# Edits to a minibinder against a Treponema transcription initiation protein

The binder covered a surface built from helices, strands and loops on a transcription initiation protein from an unclassified Treponema. Nonpolar side chains lay there alongside polar and acidic ones. All structures and effects described here were predicted computationally, and none was tested in the laboratory.

Target sequence: MKYLLIIGHDDNFGPSQSLISRIMDWNEEMSERKILLDSNPLKPWIEAKTIRVRNGKPEVLPGSFSDSTEKISAYALVSCKSESEAISIACAHPMAMEAVIEVRPIWEDIAAM

Starting binder, 67 residues in three helices: GLTRAEQLARSVAERAERRVERARSRRERRRIFDEFLDEYGEAADPFELFLAGQVFMAEALRVARRR

Computed backbone of the complex, before any changes:
């Protein structure tokens, strides 16, 4: 079962060198276990563009569409045996301790439902 | 023109690709990463170090997936 880990932080986030090394430890373990399928950092939220099309007219606005003070900064796509496993590996991710992670289940095999 | 963060990210990605391209194992890629962090951590502010580390990790994963 696939989950998207949405990783973020607020403006007060002050990462240390040890945080980065611990994230690499997590990435290596999850890759060895065949859990981590893909992961990338994202550019800061201020570089995002938000798009809406209304009555055939496109609107392109700078920034995120979210009002959250915790802005998305990375993602990890994971394959887990259960939601319990997805939550467990997210709790072990160093960004969960120093920032925030959302665990979002991905719909799979929709046609088989 | 590129912002300071974009210039940093581009520079780090190019260094990471060159350094990890020759790595023959996961252990060697990790050693290269640790060396990069030690070198970079002496000079960078916390946010630049975080960005640089994440960019390096992303490139290392990208290279590993190609093999």

Each candidate was made from, and compared with, the best design up to that point, called the reference. All edits were in the binder, and target residues are identified as such.

## Contacts along helices 2 and 3

R62T left predicted binding about the same. In helix 3, R62 had hydrogen-bonded to target N40, whereas the shorter threonine made no lasting contact. The bond therefore seemed to contribute little, and the starting design remained the reference.

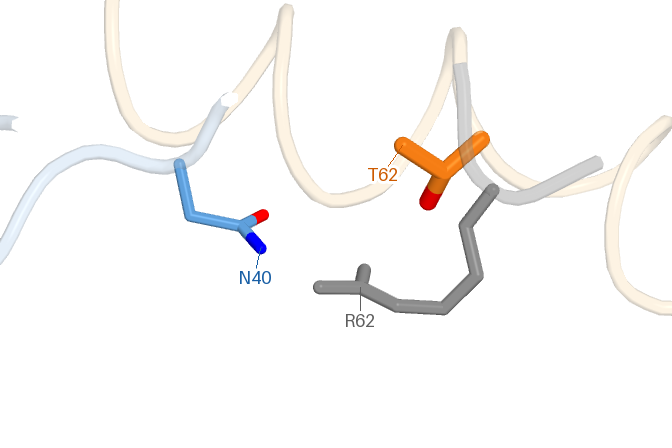
R62T near target N40, with the old side chain in gray, the new one in orange and the target in blue. The close-ups each come from a single predicted structure, whose polar contacts are dashed; the description keeps to bonds found in a majority of the models.

With G41L, predicted binding was weaker. G41, in helix 2, had only grazed target Q17, and the leucine candidate could not be placed reliably on the target. A bulky nonpolar group may have fitted poorly beside this polar residue, and the edit was dropped.

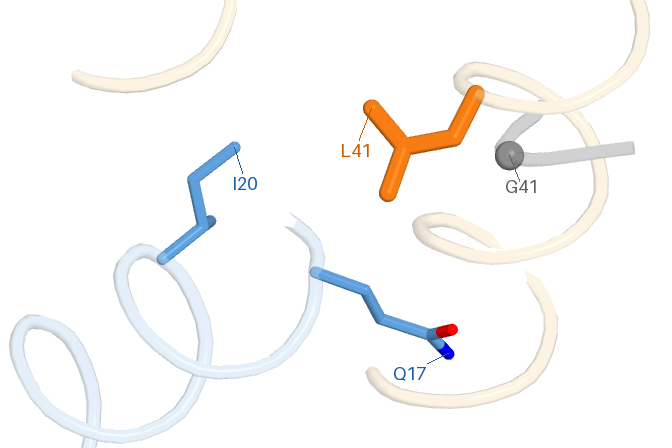
G41L with target Q17 and I20.

E6A, F33Q and P46G together were predicted to diminish binding and were not kept. E6 had formed a salt bridge with target K43, F33 had rested against target I20 and M24, and P46 had brushed target P15. The candidate's position on the target was uncertain. Putting a polar amide on a nonpolar patch was one plausible cause, although glycine could also have loosened helix 3.

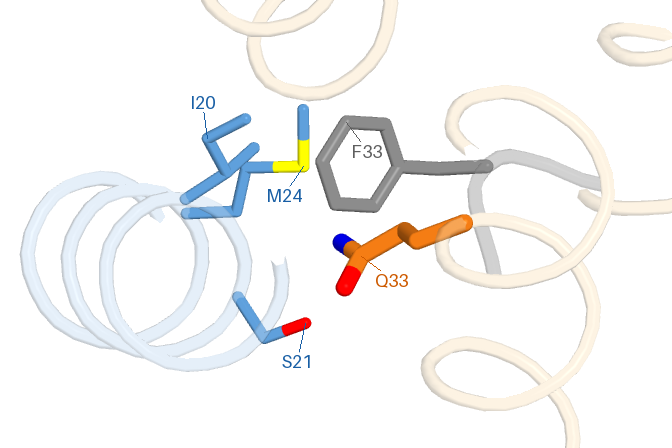
F33Q with target I20, S21 and M24.

L37M was predicted to boost binding greatly, and this candidate became the reference. Both side chains lay against target I20, so the contacts at the edited site did not explain the gain, though flexible, unbranched methionine may have fitted better. Elsewhere on helix 2, R26 gained a hydrogen bond to the backbone of target D25 and contact with target E29. R29 settled against target E28, while R30 lost its hold on target M24 and E28.

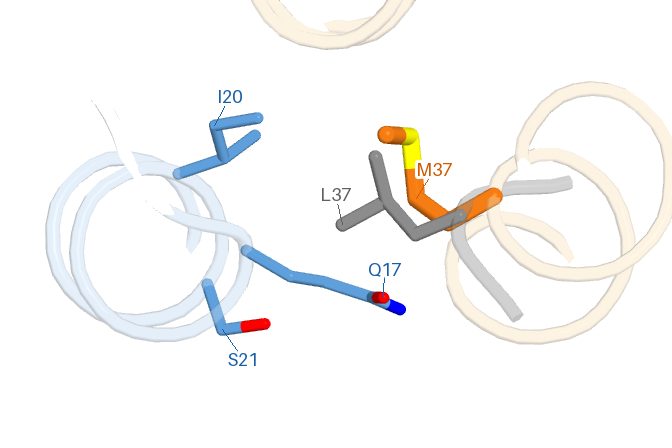
L37M with target Q17, I20 and S21.

F47I weakened predicted binding and was discarded. In helix 3, F47 had covered target loop residues F13 and P15, but isoleucine reached only the proline. The broad aromatic ring was probably needed to span both. Binder E6 also came close to the like-charged target E47.

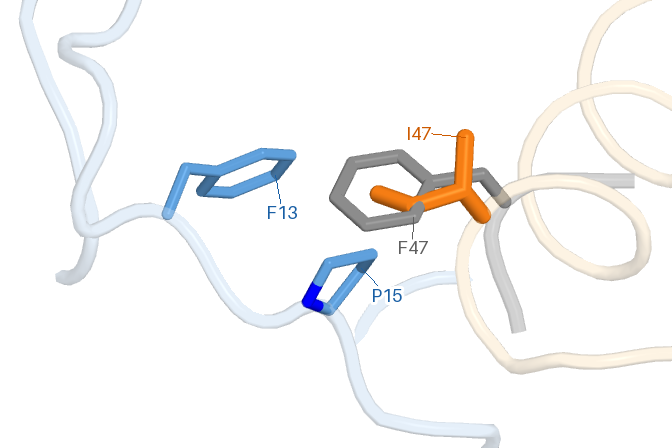
F47I with target F13 and P15.

## The polar margins and the nonpolar patch

Combining R29H and R65L gave much weaker predicted binding, and neither edit was retained. R29 had formed a salt bridge with target E28, while R65 had paired with target D38 and leaned on target L37. No dependable bound arrangement emerged. Removing positive charges opposite acidic residues may have mattered, but the effects of the edits could not be separated.

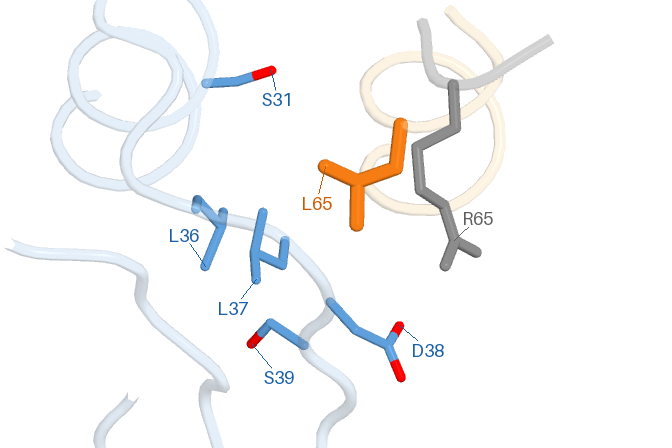
R65L with target S31, L36, L37, D38 and S39.

For G41S with R65Q, predicted binding was stronger, and both edits entered the reference. S41 lightly touched target Q17, where glycine had made no persistent contact. Q65 exchanged arginine's salt bridge with target D38 for a hydrogen bond to the backbone of target L37. Either edit could have supplied the gain, but a positive charge at position 65 appeared dispensable.

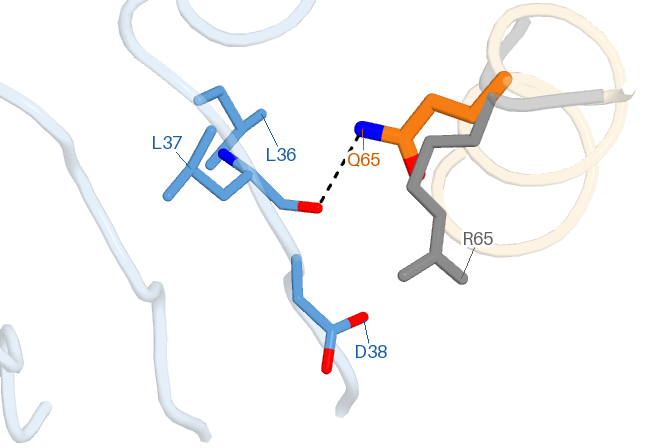
R65Q with target L36, L37 and D38.

The candidate carrying F33Q, L49M and F50Y had far weaker predicted binding and was set aside. F33 had contacted target I20, S21 and M24, L49 had met target I20, and F50 had nestled among target F13, P15, L19, I20 and I23. The new complex was too uncertain for contacts to be assigned. Burying an amide and a hydroxyl in such nonpolar surroundings would probably be costly, although no edit could be blamed alone.

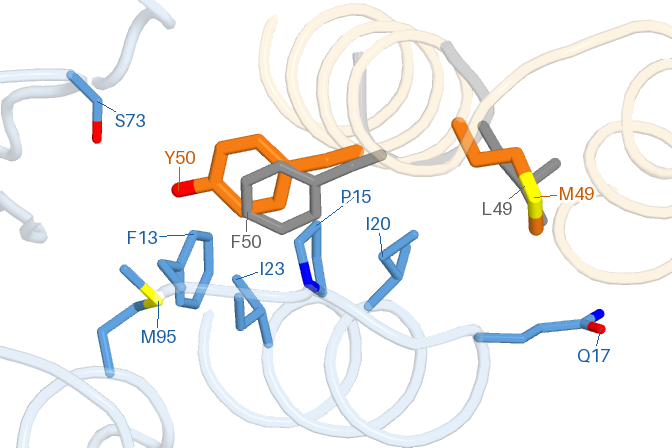
F50Y and L49M with target residues including F13, P15, I20, I23 and M95.

## Helix 3 beside the target strands

Q54E and A64S made no appreciable difference to predicted binding, so the reference stood. Glutamate lay against target P41 as the similarly shaped glutamine had, and serine, like alanine, only skimmed target S31. Both sites appeared to tolerate these modest changes.

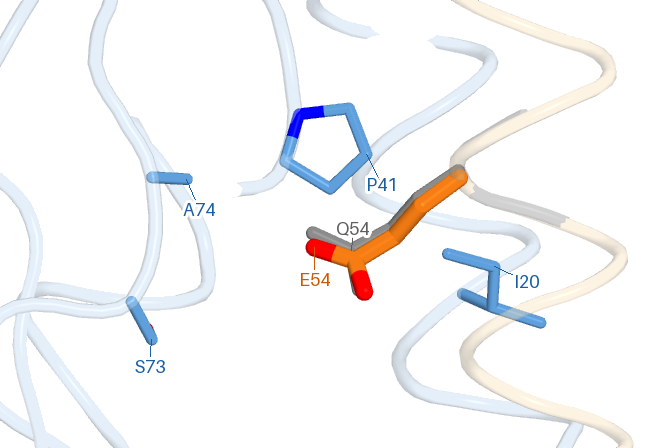
Q54E with target I20, P41, S73 and A74.

V55Q and E59R were jointly predicted to boost binding and were carried forward. Neither original residue had engaged the target steadily; afterwards Q55 just reached target P41, and R59 remained free. Farther away, R30 packed against target M24 and E28, R26 traded its contacts with target D25 and E29 for a salt bridge to target E28, and E6 lost its salt bridge to target K43. Local contacts explained little, but a more positive binder may have suited the acidic surface.

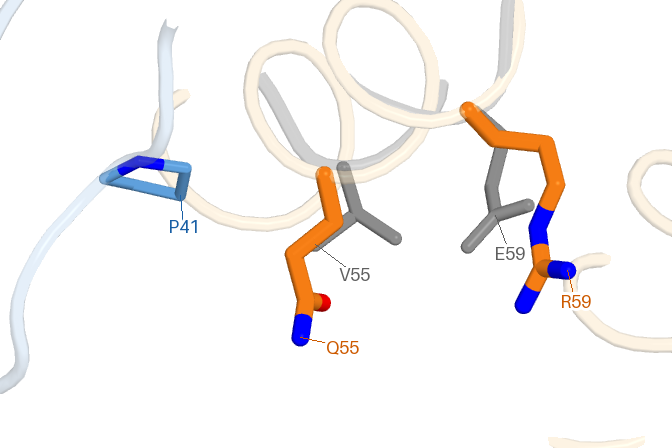
V55Q and E59R with target P41.

## The acidic helix face and the pocket around binder F50

R26K, R30H and F50I sharply reduced predicted binding and were not adopted. Both arginines had formed salt bridges with target E28, and R30 also with target D25. F50 had sat among target F13, P15, I20 and M95. The candidate had no well-defined placement. Histidine, short and mostly neutral, may have failed to replace R30, and isoleucine may have underfilled the pocket.

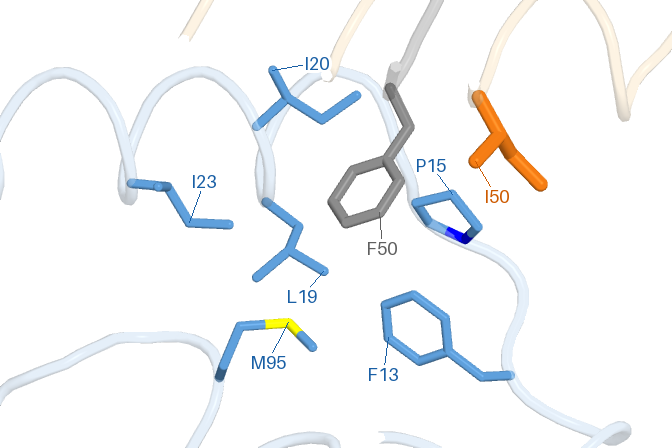
F50I with target F13, P15, L19, I20, I23 and M95.

With R26P, G53S and R67Q, predicted binding was stronger, making this candidate the reference. Proline gave up the contacts of R26 with target E28 and E32. Position 53 still grazed target I20, and position 67 still had no steady partner. Elsewhere, M37 gained contact with target Q17, binder D38 lost its hydrogen bond to that residue, and R62 bonded to target N40. The contacts offered no clear explanation, though proline near the start of helix 2 may have steadied the backbone.

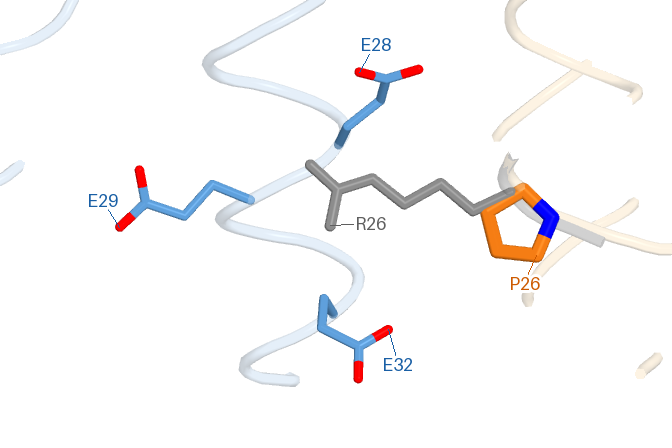
R26P with target E28, E29 and E32.

F50S paired with A58V was predicted to diminish binding greatly, leaving the reference unchanged. F50 had filled the space between target F13, P15, I20 and M95, and A58 had sat against target N40. How this candidate would dock was unclear. Serine probably left a nonpolar cavity, and branched valine may have crowded the target strand.

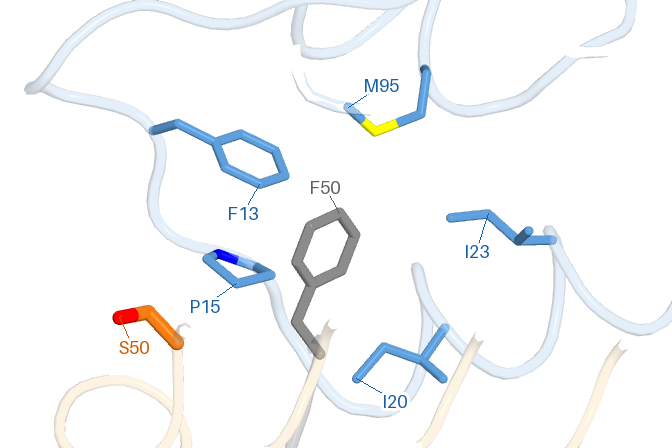
F50S, laid onto the earlier design's pose, with target F13, P15, I20, I23 and M95.

## The flanks of the interface and helix 1

Predicted binding was much weaker after P46F, L61N and R62N, which were all discarded. P46 had lightly touched target P15 and I20, L61 had lain against target L36 and D38, and R62 had hydrogen-bonded to target N40. No trustworthy pose was obtained. Because R62T had been neutral earlier, added bulk at position 46 or lost nonpolar packing at position 61 seemed the likelier cause.

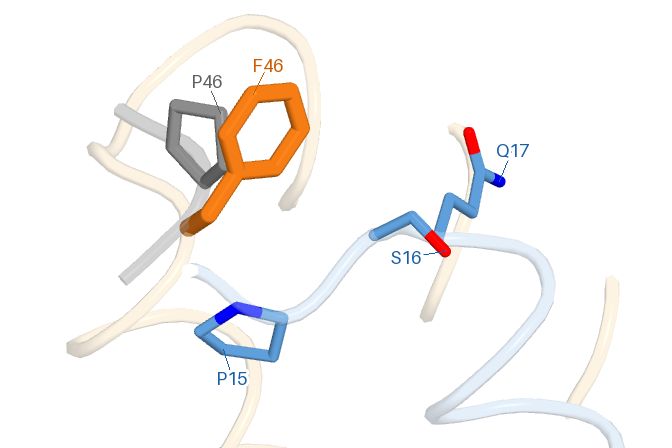
P46F with target P15, S16 and Q17.

M37R and S41G lowered predicted binding and were not kept. Unlike methionine, arginine did not contact target I20, although it stayed against target Q17 and hydrogen-bonded to target S21. F33 lost contact with target S21, while position 41 still brushed target Q17. The new polar bond may not have repaid the lost nonpolar packing, and glycine may also have destabilized the helix.

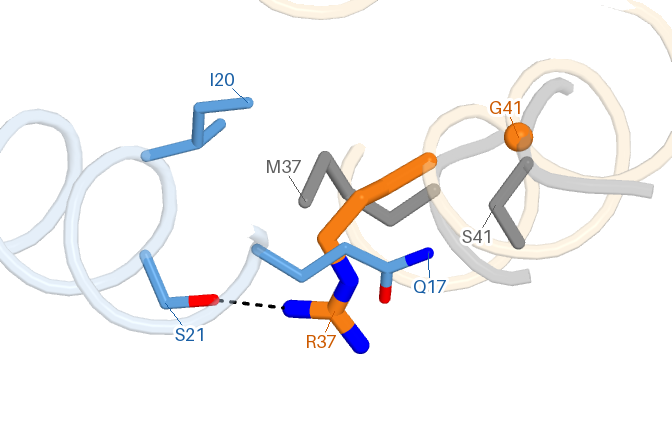
M37R and S41G with target Q17, I20 and S21.

Introducing P46L and A58L made predicted binding far weaker, and the reference was retained. L46 skimmed target Q17 as well as target P15 and I20, which proline had touched, and L58 met target N40 as alanine had. R62 switched from its hydrogen bond with target N40 to a salt bridge with target D38. These shifts did not account for so large a loss, but the bigger side chains may have disturbed the seating of helix 3.

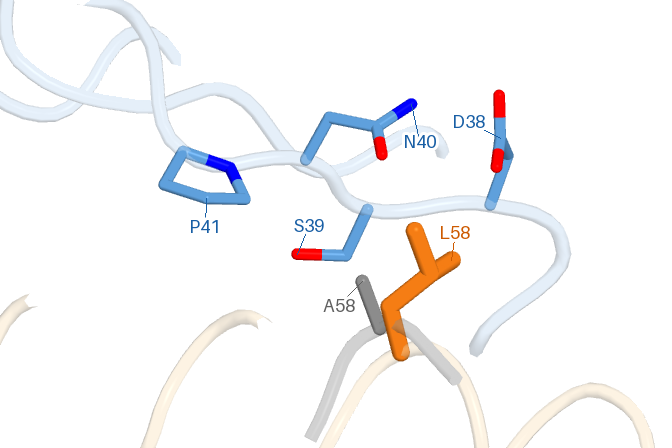
A58L with target D38, S39, N40 and P41.

A13K had essentially no effect on predicted binding and was not carried forward. Neither residue at this helix 1 position made a stable contact with the target. R62 lost its hydrogen bond to target N40, again with no evident cost.

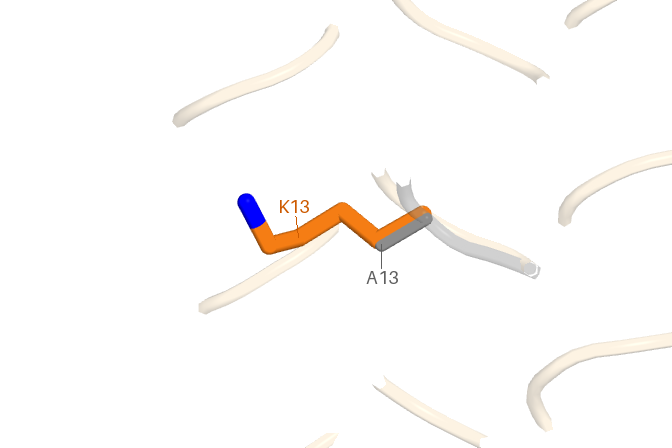
A13K, with no target residue close enough to be drawn.

## The interface as a whole

The best design carried R26P, L37M, G41S, G53S, V55Q, E59R, R65Q and R67Q. Its predicted binding was far stronger than that of the starting binder, and its interface was modelled with confidence.

Final sequence: GLTRAEQLARSVAERAERRVERARSPRERRRIFDEFMDEYSEAADPFELFLASQQFMARALRVAQRQ

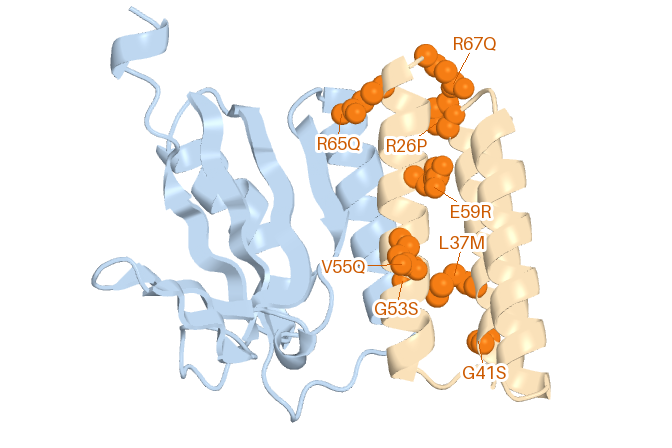
The final complex, with the target in pale blue, the binder in pale orange and side chains that differ from the start as orange spheres.

The predictions favored a nonpolar center, with binder F33, M37, L49 and M57 gathered around target I20, and F47 and F50 over target F13 and P15. Single edits supported methionine over leucine at position 37 and phenylalanine over isoleucine at position 47. The evidence for phenylalanine at positions 33 and 50 was consistent but came only from combined edits, and M57 was never varied.

Around this center, the favored design placed arginine at position 30 opposite target D25 and E28, leucine at position 61 against target L36, and glutamine at position 65 bonded to the backbone of target L37. The arginines at positions 26, 62 and 65 appeared replaceable. The predictions argued against leucine at position 41 and, less directly, against bulky residues at positions 46 and 58, polar or charged residues at positions 33, 37 and 61, and smaller or more polar replacements for F50.